Q: The target is an HTH arsR-type domain-containing protein from Candidatus Solincola, possibly just one domain of it: MIGNPCGVNEGTDTECPGDRLLHLPDIDEQALAAAADTHKALSDETRLKILAYLQGGELCVCEIVEALGKPQSTVSHHLFLLQNAGLIRSRKQGRWIMYSINDEVFDQRSVFLGGAVS

The starting binder is a nanobody, numbered sequentially along its chain: EVKLVESGGGLVQPGGSLRLSCAASGSEYGPAWMGWYRQTPGKQRDLVADIDTQGNADYGDSVKGRFTISRDNTKNTVYLQMNSLKPEDTAVYYCYGIDWSSNEYWGQGTQVTVSS

In silico complex, binder last:
Amino acid sequence: MIGNPCGVNEGTDTECPGDRLLHLPDIDEQALAAAADTHKALSDETRLKILAYLQGGELCVCEIVEALGKPQSTVSHHLFLLQNAGLIRSRKQGRWIMYSINDEVFDQRSVFLGGAVS
Amino acid sequence: EVKLVESGGGLVQPGGSLRLSCAASGSEYGPAWMGWYRQTPGKQRDLVADIDTQGNADYGDSVKGRFTISRDNTKNTVYLQMNSLKPEDTAVYYCYGIDWSSNEYWGQGTQVTVSS
């Protein structure tokens, strides 16, 4: 006999068994918030273009501005958002900042929740 | 225009400690890198320490292990904790910042004197 998947009460087929809550994964709320921030930073065409350009190696802001054809202040804003989300790194070379992909973040198996589920 | 305001310098005995701070204002989200250089008379400014918005820090060789830089992004402020101070640490300490477009900004400098 197959019982109602959601209920054990008299004649109802809408009651959900409560024991499935006992099998839910643990959530690391801090890791979940970080994953959400990463996805917010990724949800922009200009930022995706910047990331694509950086896959070929380090670039300075003037090279990124040239590639995008956008004002320097706009590119600077996007670089701030990308680094704040941990998607890029910066390195000083003399008085110049060189930007690069943060490879640690782009493991495809962890991008969905960023390790928030264990 | 980014403005850097330093504080915390002074006179201290060898082996003592000081904490410097530098607040950045005049930008929407603060410089990409902030830090400290120091200068003795007749010499070039030398890197003491700097730090990005993610906490990645570089230190000059002569201060590594004794100084610690930290950054509070909500206040756009960096702190330099200077421990085990030596007479050779005597210098003018300049806060500096580099924005996301690689423009450099400098504070006015604060004197640190380590003297017995």
């Amino acid at each position: 006999m197959i019982g109602n998947p959601c209920g054990v009460n008299e004649g109802t087929d809408t009651e959900c068994p409560g024991d499935r809550l006992l099998h839910l994964p643990d959530i690391d709320e801090q890791a979940l918030a970080a994953a959400a921030d990463t996805h917010k930073a990724l949800s922009d065409e200009t930022r995706l273009k910047i990331l694509a350009y950086l896959q070929g190696g380090e670039l300075c802001v003037c090279e990124i501005v040239e590639a995008l054809g956008k004002p320097q202040s706009t590119v600077s804003h996007h670089l701030f958002l990308l680094q704040n989300a941990g998607l890029i790194r910066s390195r000083k070379q003399g008085r110049w900042i060189m930007y690069s992909i943060n490879d640690e973040v782009f493991d495809q198996r962890s991008v969905f929740l960023g390790g928030a589920v264990s | 225009e980014v403005k850097l305001v330093e504080s915390g310098g002074g006179l201290v005995q060898p082996g003592g400690s000081l904490r410097l701070s530098c607040a950045a204002s005049g930008s929407e989200y603060g410089p990409a890198w902030m830090g400290w250089y120091r200068q003795t008379p007749g010499k070039q400014r030398d890197l003491v320490a700097d730090i990005d918005t993610q906490g990645n820090a570089d230190y000059g060789d002569s201060v590594k292990g004794r100084f610690t830089i930290s950054r509070d992004n909500t206040k756009n402020t960096v702190y330099l904790q200077m421990n085990s101070l030596k007479p050779e640490d005597t210098a003018v300490y300049y806060c500096y910042g580099i924005d996301w477009s690689s423009n450099e900004y400098w504070g006015q400098g604060t004197q640190v004197t380590v003297s017995s």

A: Every structure and binding outcome here is a computed prediction, not a measurement.

Q: The first trial is D52N, in CDR2. Does the variant lose or gain affinity relative to the starting design?

A: It is predicted to lose affinity, so the start remains the current lead. The binder's Asp52 only grazes the target's Gln83 and Ser90, and Asn does the same. The lost negative charge may matter, but the contacts don't explain the result.

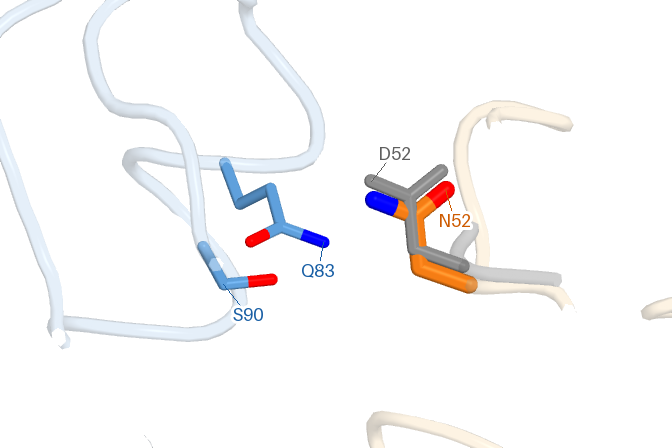
D52N beside the target's Gln83 and Ser90, with the old side chain gray, the new one orange and target residues blue. The close-ups each come from a single predicted structure, whose polar contacts are dashed; only those that persist from model to model count as bonds in the text.

Q: Does I98E+W100V, in CDR3, strengthen, weaken or preserve binding?

A: It weakens it greatly, by this estimate, leaving no reliable pose. The binder's Ile98 rests on the target's Lys92 and Ile97, while its Trp100 covers the target's Ser76, Leu79, Phe80, Gln83 and Tyr99. Adding a charge at one site and shrinking the other probably removes much nonpolar packing, though the two effects can't be separated.

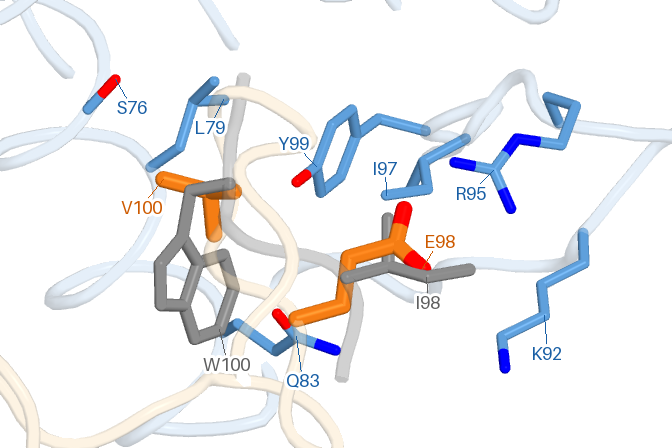
I98E+W100V with the target's Ser76, Leu79, Gln83, Lys92, Arg95, Ile97 and Tyr99.

Q: Does T53I, in CDR2, raise, lower or preserve binding?

A: It raises predicted binding and becomes the current lead. Thr53 hydrogen-bonds to the target's Gln83, whereas Ile lies against Phe80, Gln83 and Asn84 on that helix. The binder's Asp52 and Trp100 now hydrogen-bond to Gln83, with Trp100 giving up its packing there. Ile plausibly suits the aromatic Phe80 while neighbors satisfy the polar Gln83.

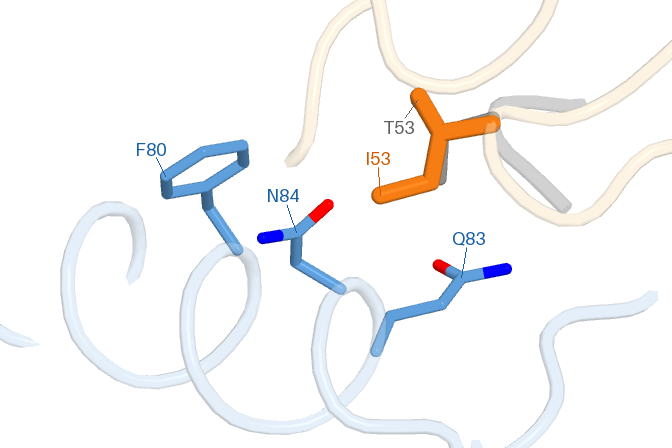
T53I with the target's Phe80, Gln83 and Asn84.

Q: Is D99L+S101W, in CDR3, deleterious to binding?

A: Yes, severely so in the prediction, and it is dropped. Binder position 99 hardly meets the target as either Asp or Leu. Ser101 hydrogen-bonds to the target's Gln72 and Ser76, while Trp only presses against them. The binder's Trp100 also trades its bond to Gln83 for packing, and new bonds to the target's His77 and Lys92 don't compensate. The bulky ring may fit poorly, or Asp99 may help shape the loop.

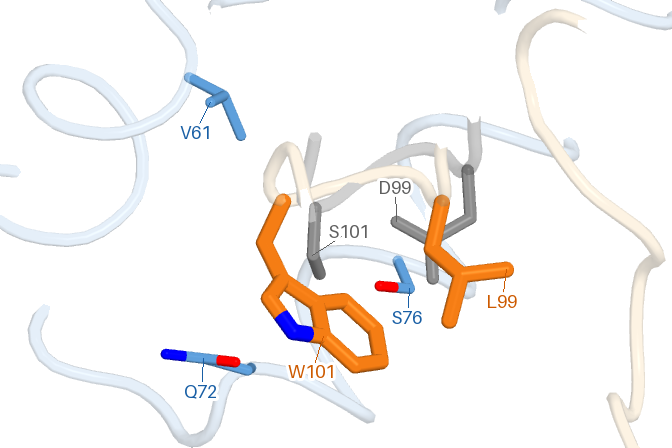
D99L+S101W with the target's Val61, Gln72 and Ser76.

Q: Does the binder bind better with I98L+W100F?

A: Yes, it is predicted to bind better, and both edits join the current lead. Leu98 keeps Ile's contacts with the target's Lys92 and Ile97 and also reaches Arg95. Phe100 covers the same patch as Trp and retains the backbone hydrogen bond to the target's Tyr99, but packs against Gln83 instead of bonding to it. A smaller aromatic ring seems sufficient, though neither edit can be credited alone.

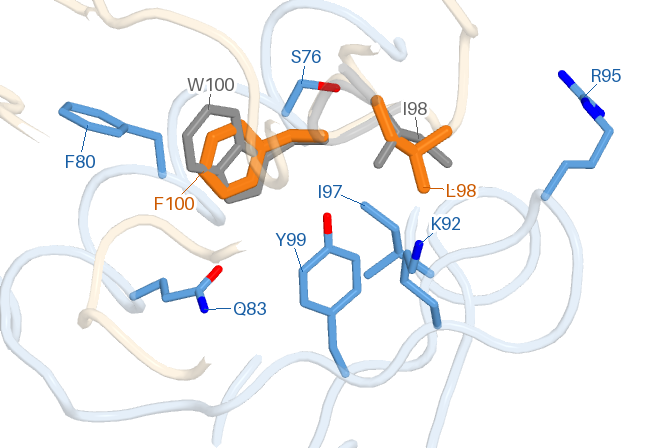
I98L+W100F with the target's Ser76, Phe80, Gln83, Lys92, Arg95, Ile97 and Tyr99.

Q: Does F100E+S101T undermine what the current lead does well?

A: Yes, the prediction has it badly undermined, so the lead stands. Glu100 hydrogen-bonds to the target's Ser76 but abandons the side-chain packing on Leu79, Phe80, Gln83 and Tyr99. Thr101 keeps the bond to the target's Gln72, loses the one to Ser76 and reaches Val61. A carboxylate facing a largely hydrophobic patch is the likelier problem, though it isn't isolated.

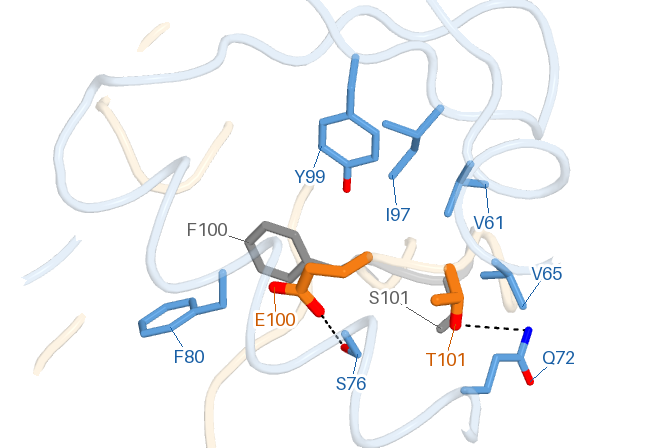
F100E+S101T with the target's Val61, Val65, Gln72, Ser76, Phe80, Ile97 and Tyr99.

Q: Does L98Y lose or gain affinity?

A: It loses predicted affinity, and Leu stays. Leu98 touches the target's Lys92, Arg95 and Ile97, but Tyr keeps only Ile97. The binder's Glu104 also comes away from Arg95, although its Tyr96 gains a hydrogen bond to Lys92. The rigid ring probably nestles less well than Leu against the long Lys and Arg side chains.

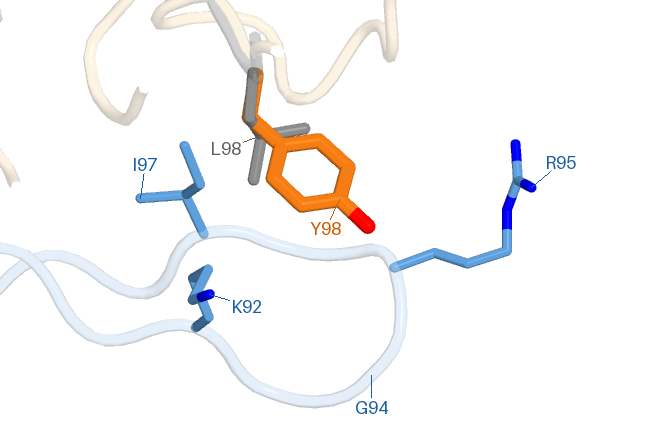
L98Y with the target's Lys92, Gly94, Arg95 and Ile97.

Q: What is your best estimate for D52N+S102R?

A: Binding weakens sharply, by this estimate, and no dependable pose emerges. In the current lead, Asp52 hydrogen-bonds to the target's Gln83, and Ser102 sits against the target's Trp96 while bonding to the backbone of Ile97. D52N was already unfavorable alone, and a long, positive Arg near the target's Arg95 could add to the damage.

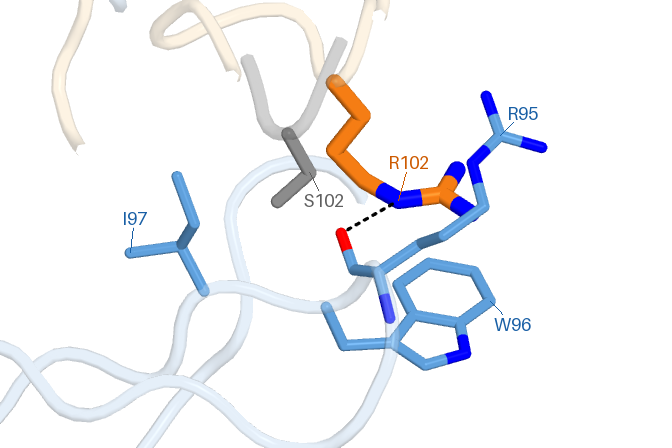
S102R with the target's Arg95, Trp96 and Ile97.

Q: Does S102L raise, lower or preserve binding?

A: It lowers predicted binding a great deal, so Ser stays. Leu packs against the target's Val61, Trp96 and Ile97 but cannot make Ser's hydrogen bond to the Ile97 backbone. The binder's Phe100 loses both its backbone bond to Tyr99 and its contact with Gln83, and Glu104 leaves Arg95. Despite new contacts elsewhere, this suggests that a small polar residue holds CDR3 in register with the target's strand.

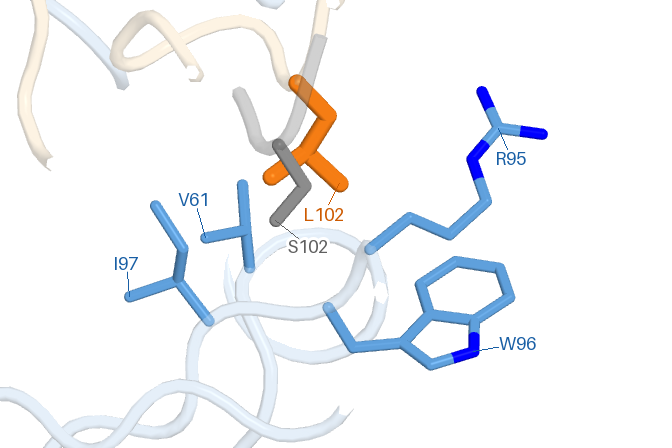
S102L with the target's Val61, Arg95, Trp96 and Ile97.

Q: Is W33S+Q54N, spanning CDR1 and CDR2, deleterious?

A: Yes, it is predicted to be highly deleterious, with no trustworthy pose, and it isn't kept. The binder's Trp33 hydrogen-bonds to the target's Ser90 and lies on Lys92 and Ile97, while its Gln54 bonds to the backbone of Gln83 and Asn84. Replacing a broad ring with Ser is the more drastic change, but this pair alone can't assign the loss.

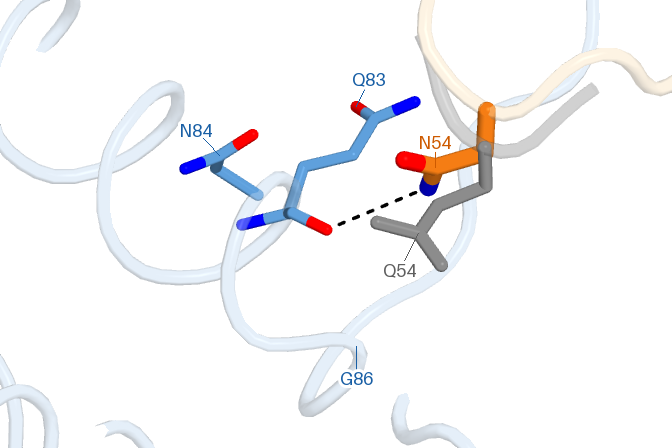
Q54N with the target's Gln83, Asn84 and Gly86.

Q: Does the binder do better with W33H+E104S?

A: No, it is predicted to do much worse, again without a settled pose, and the lead is unchanged. His offers less surface than Trp33 to the target's Lys92 and Ile97. Ser lacks the reach and negative charge of Glu104, which lies against the target's Arg95. Either loss could be responsible.

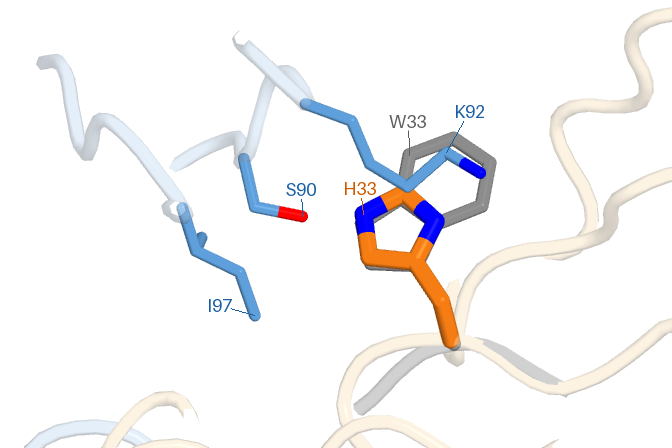
W33H, with the variant laid onto the earlier design's pose, beside the target's Ser90, Lys92 and Ile97.

Q: Does S101A undermine the current lead?

A: No, it keeps pace in the prediction, though without a gain Ser stays. Ala still touches the target's Gln72 but gives up the hydrogen bonds to Gln72 and Ser76. Those bonds apparently add little, perhaps because water serves these polar groups about as well.

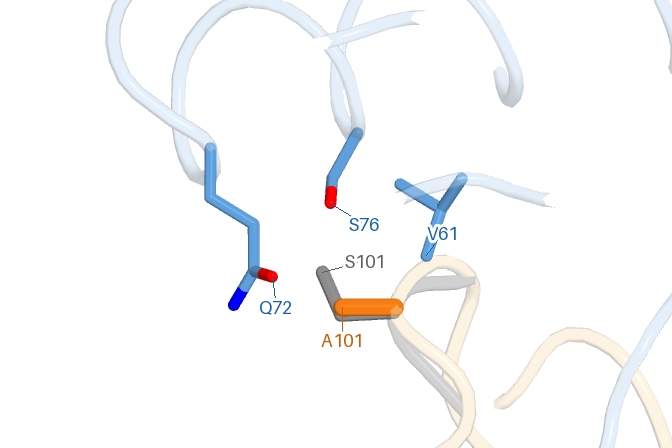
S101A with the target's Val61, Gln72 and Ser76.

Q: Does Y29D+D52L lose or gain affinity?

A: It is predicted to lose a great deal, yields no credible pose and is set aside. The binder's Tyr29, in CDR1, lies against the target's His77 and Phe80, and Asp removes that ring. Leu52 cannot reproduce Asp's hydrogen bond to the target's Gln83. This trial doesn't say which matters more.

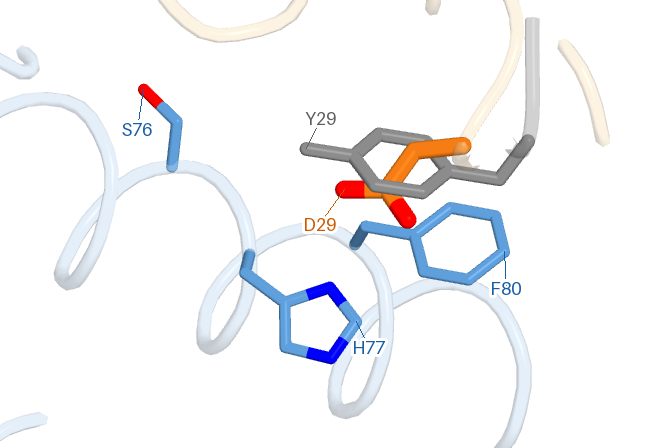
Y29D with the target's Ser76, His77 and Phe80.

Q: Does Q54N+S101I strengthen, weaken or preserve binding?

A: It strengthens it, by this estimate, and becomes the current lead. Asn54 keeps the bond to the target's Gln83 backbone and adds one to its side chain, letting go of Asn84. Ile101 replaces Ser's hydrogen bonds with packing on the target's Val61, Gln72 and Ser76. The binder's Tyr29 now bonds to Ser76, while Phe100 loses its packing on the target's Tyr99.

Ile may usefully exchange dispensable bonds for nonpolar contact, but the credit is shared. Asn54 being acceptable here also points toward W33S in that earlier pair.

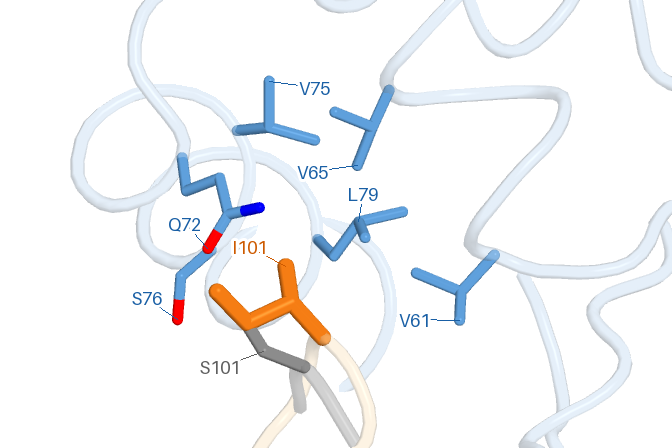
S101I with the target's Val61, Val65, Gln72, Val75, Ser76 and Leu79.

Q: Does N54L+F100V raise, lower or preserve binding?

A: It lowers it steeply in the prediction, and neither edit is kept. Leu54 forfeits both hydrogen bonds to the target's Gln83 and touches Gly86 instead. Val100 retains the target's Ser76 and Leu79 and the backbone bond to Tyr99, but falls short of Phe80 and Gln83. The binder's Asp52 also loses Gln83, and Ile53 loses Asn84. Both edits probably loosen the hold on this end of the helix.

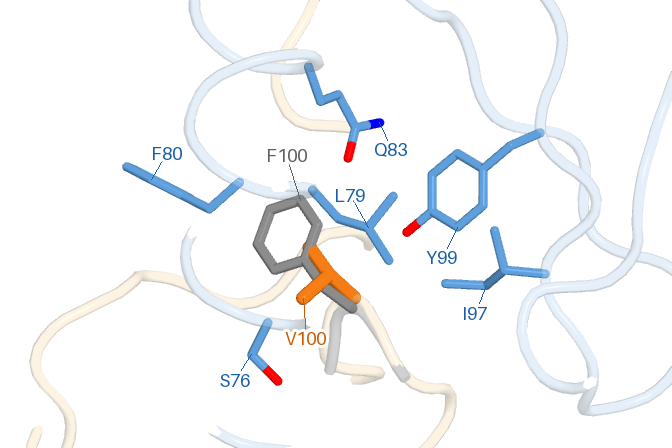
F100V with the target's Ser76, Leu79, Phe80, Gln83, Ile97 and Tyr99.

Q: Is Y29D deleterious on its own?

A: No, it is predicted to be about neutral, and the lead keeps Tyr. Tyr29 bonds to the target's Ser76 and packs against Phe80, whereas Asp bonds to His77 and touches both His77 and Phe80. One polar partner seems to replace another. That casts suspicion on D52L in the earlier pair, although the lead has changed since.

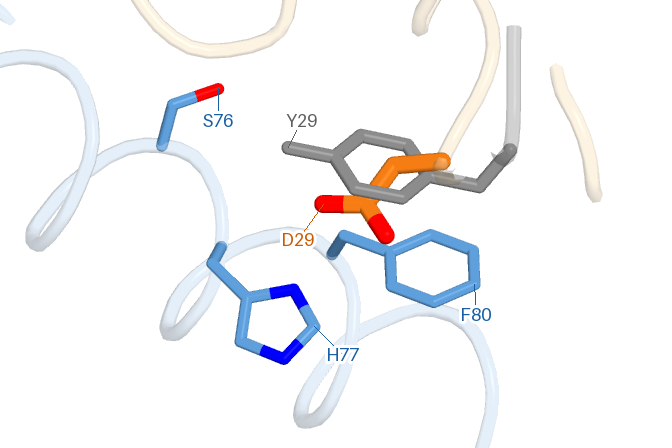
Y29D with the target's Ser76, His77 and Phe80.

Q: Does the binder bind better with W33Y+Y96T?

A: No, predicted binding is about the same, so the lead holds. Like Trp, Tyr33 bonds to the target's Ser90 and covers Lys92 and Ile97, and it adds bonds to the backbone of Ser90 and Arg91. The binder's Tyr96, in CDR3, only brushes Lys92, and Thr makes no lasting contact. Asp52 loses its bond to the target's Gln83. Another large aromatic with a polar group appears able to stand in at position 33.

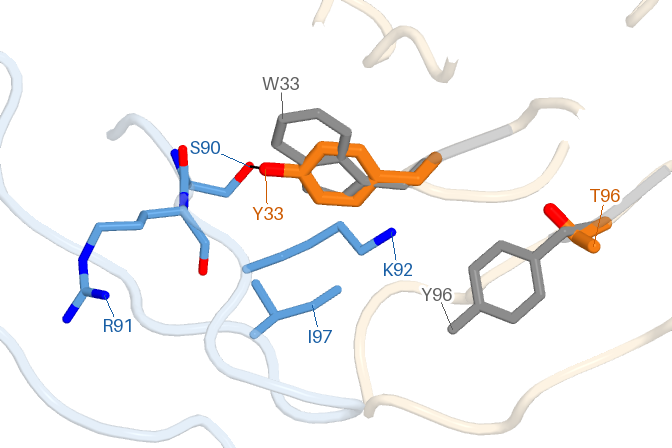
W33Y+Y96T with the target's Ser90, Arg91, Lys92 and Ile97.

Q: Does I101F undermine what the current lead does well?

A: Yes, it undermines predicted binding heavily, and Ile stays. Phe keeps Ile's contacts with the target's Val61, Gln72 and Ser76 and adds Val65 and Val75. However, the binder's Tyr29 loses its bond to Ser76, and Phe100 loses contact with Gln83. The ring may wedge into the site at its neighbors' expense, so touching more residues need not mean fitting better.

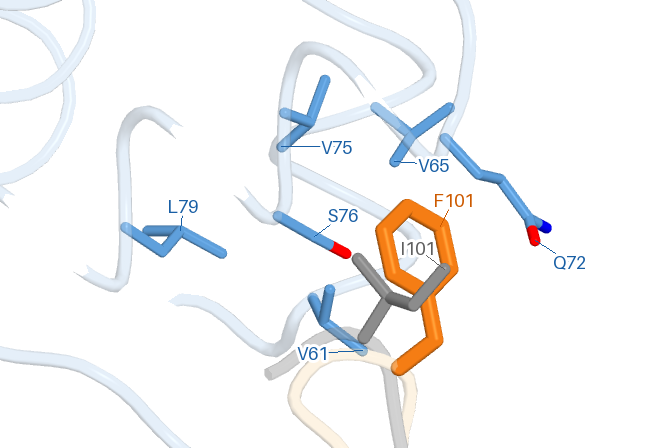
I101F with the target's Val61, Val65, Gln72, Val75, Ser76 and Leu79.

Q: Which design comes out best overall?

A: The one carrying T53I+Q54N+I98L+W100F+S101I. It is predicted to bind far better than the start, with a confidently modelled interface.

Its sequence is: EVKLVESGGGLVQPGGSLRLSCAASGSEYGPAWMGWYRQTPGKQRDLVADIDINGNADYGDSVKGRFTISRDNTKNTVYLQMNSLKPEDTAVYYCYGLDFISNEYWGQGTQVTVSS

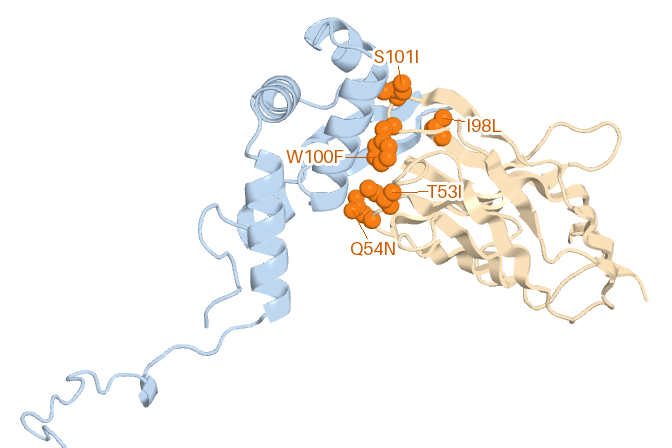
The whole final complex, with the target pale blue, the binder pale orange and side chains that differ from the start as orange spheres.

Q: What does this target want from a binder?

A: Along the target's helix, the predictions favor an aromatic at binder position 100, with Phe covering Ser76, Leu79, Phe80 and Gln83. They favor Ile53 against Phe80, and polar Asp52 and Asn54 bonding to Gln83. The best design places Ile101 beside the target's Val61, though smaller residues are workable there. Binder position 29 accepts Tyr or Asp.

On the target's strands, they favor Trp or Tyr at binder position 33 over Ser90, Lys92 and Ile97, aliphatic Leu98 alongside, and Ser102 bonding to the Ile97 backbone. In the final model, the binder's Asp50 and Glu104 form salt bridges with the target's Lys92 and Arg95, and framework Tyr37 bonds to Lys92, though none of these is tested alone.

The clearest things to avoid in the binder are Asn at 52, Tyr at 98, Phe at 101 and Leu at 102. Paired edits also argue against small or charged residues at 100, smaller ones at 33, and Leu at 52 or 54. Overall, the predictions favor snug nonpolar packing that leaves the hydrogen bonds to the target's backbone in place.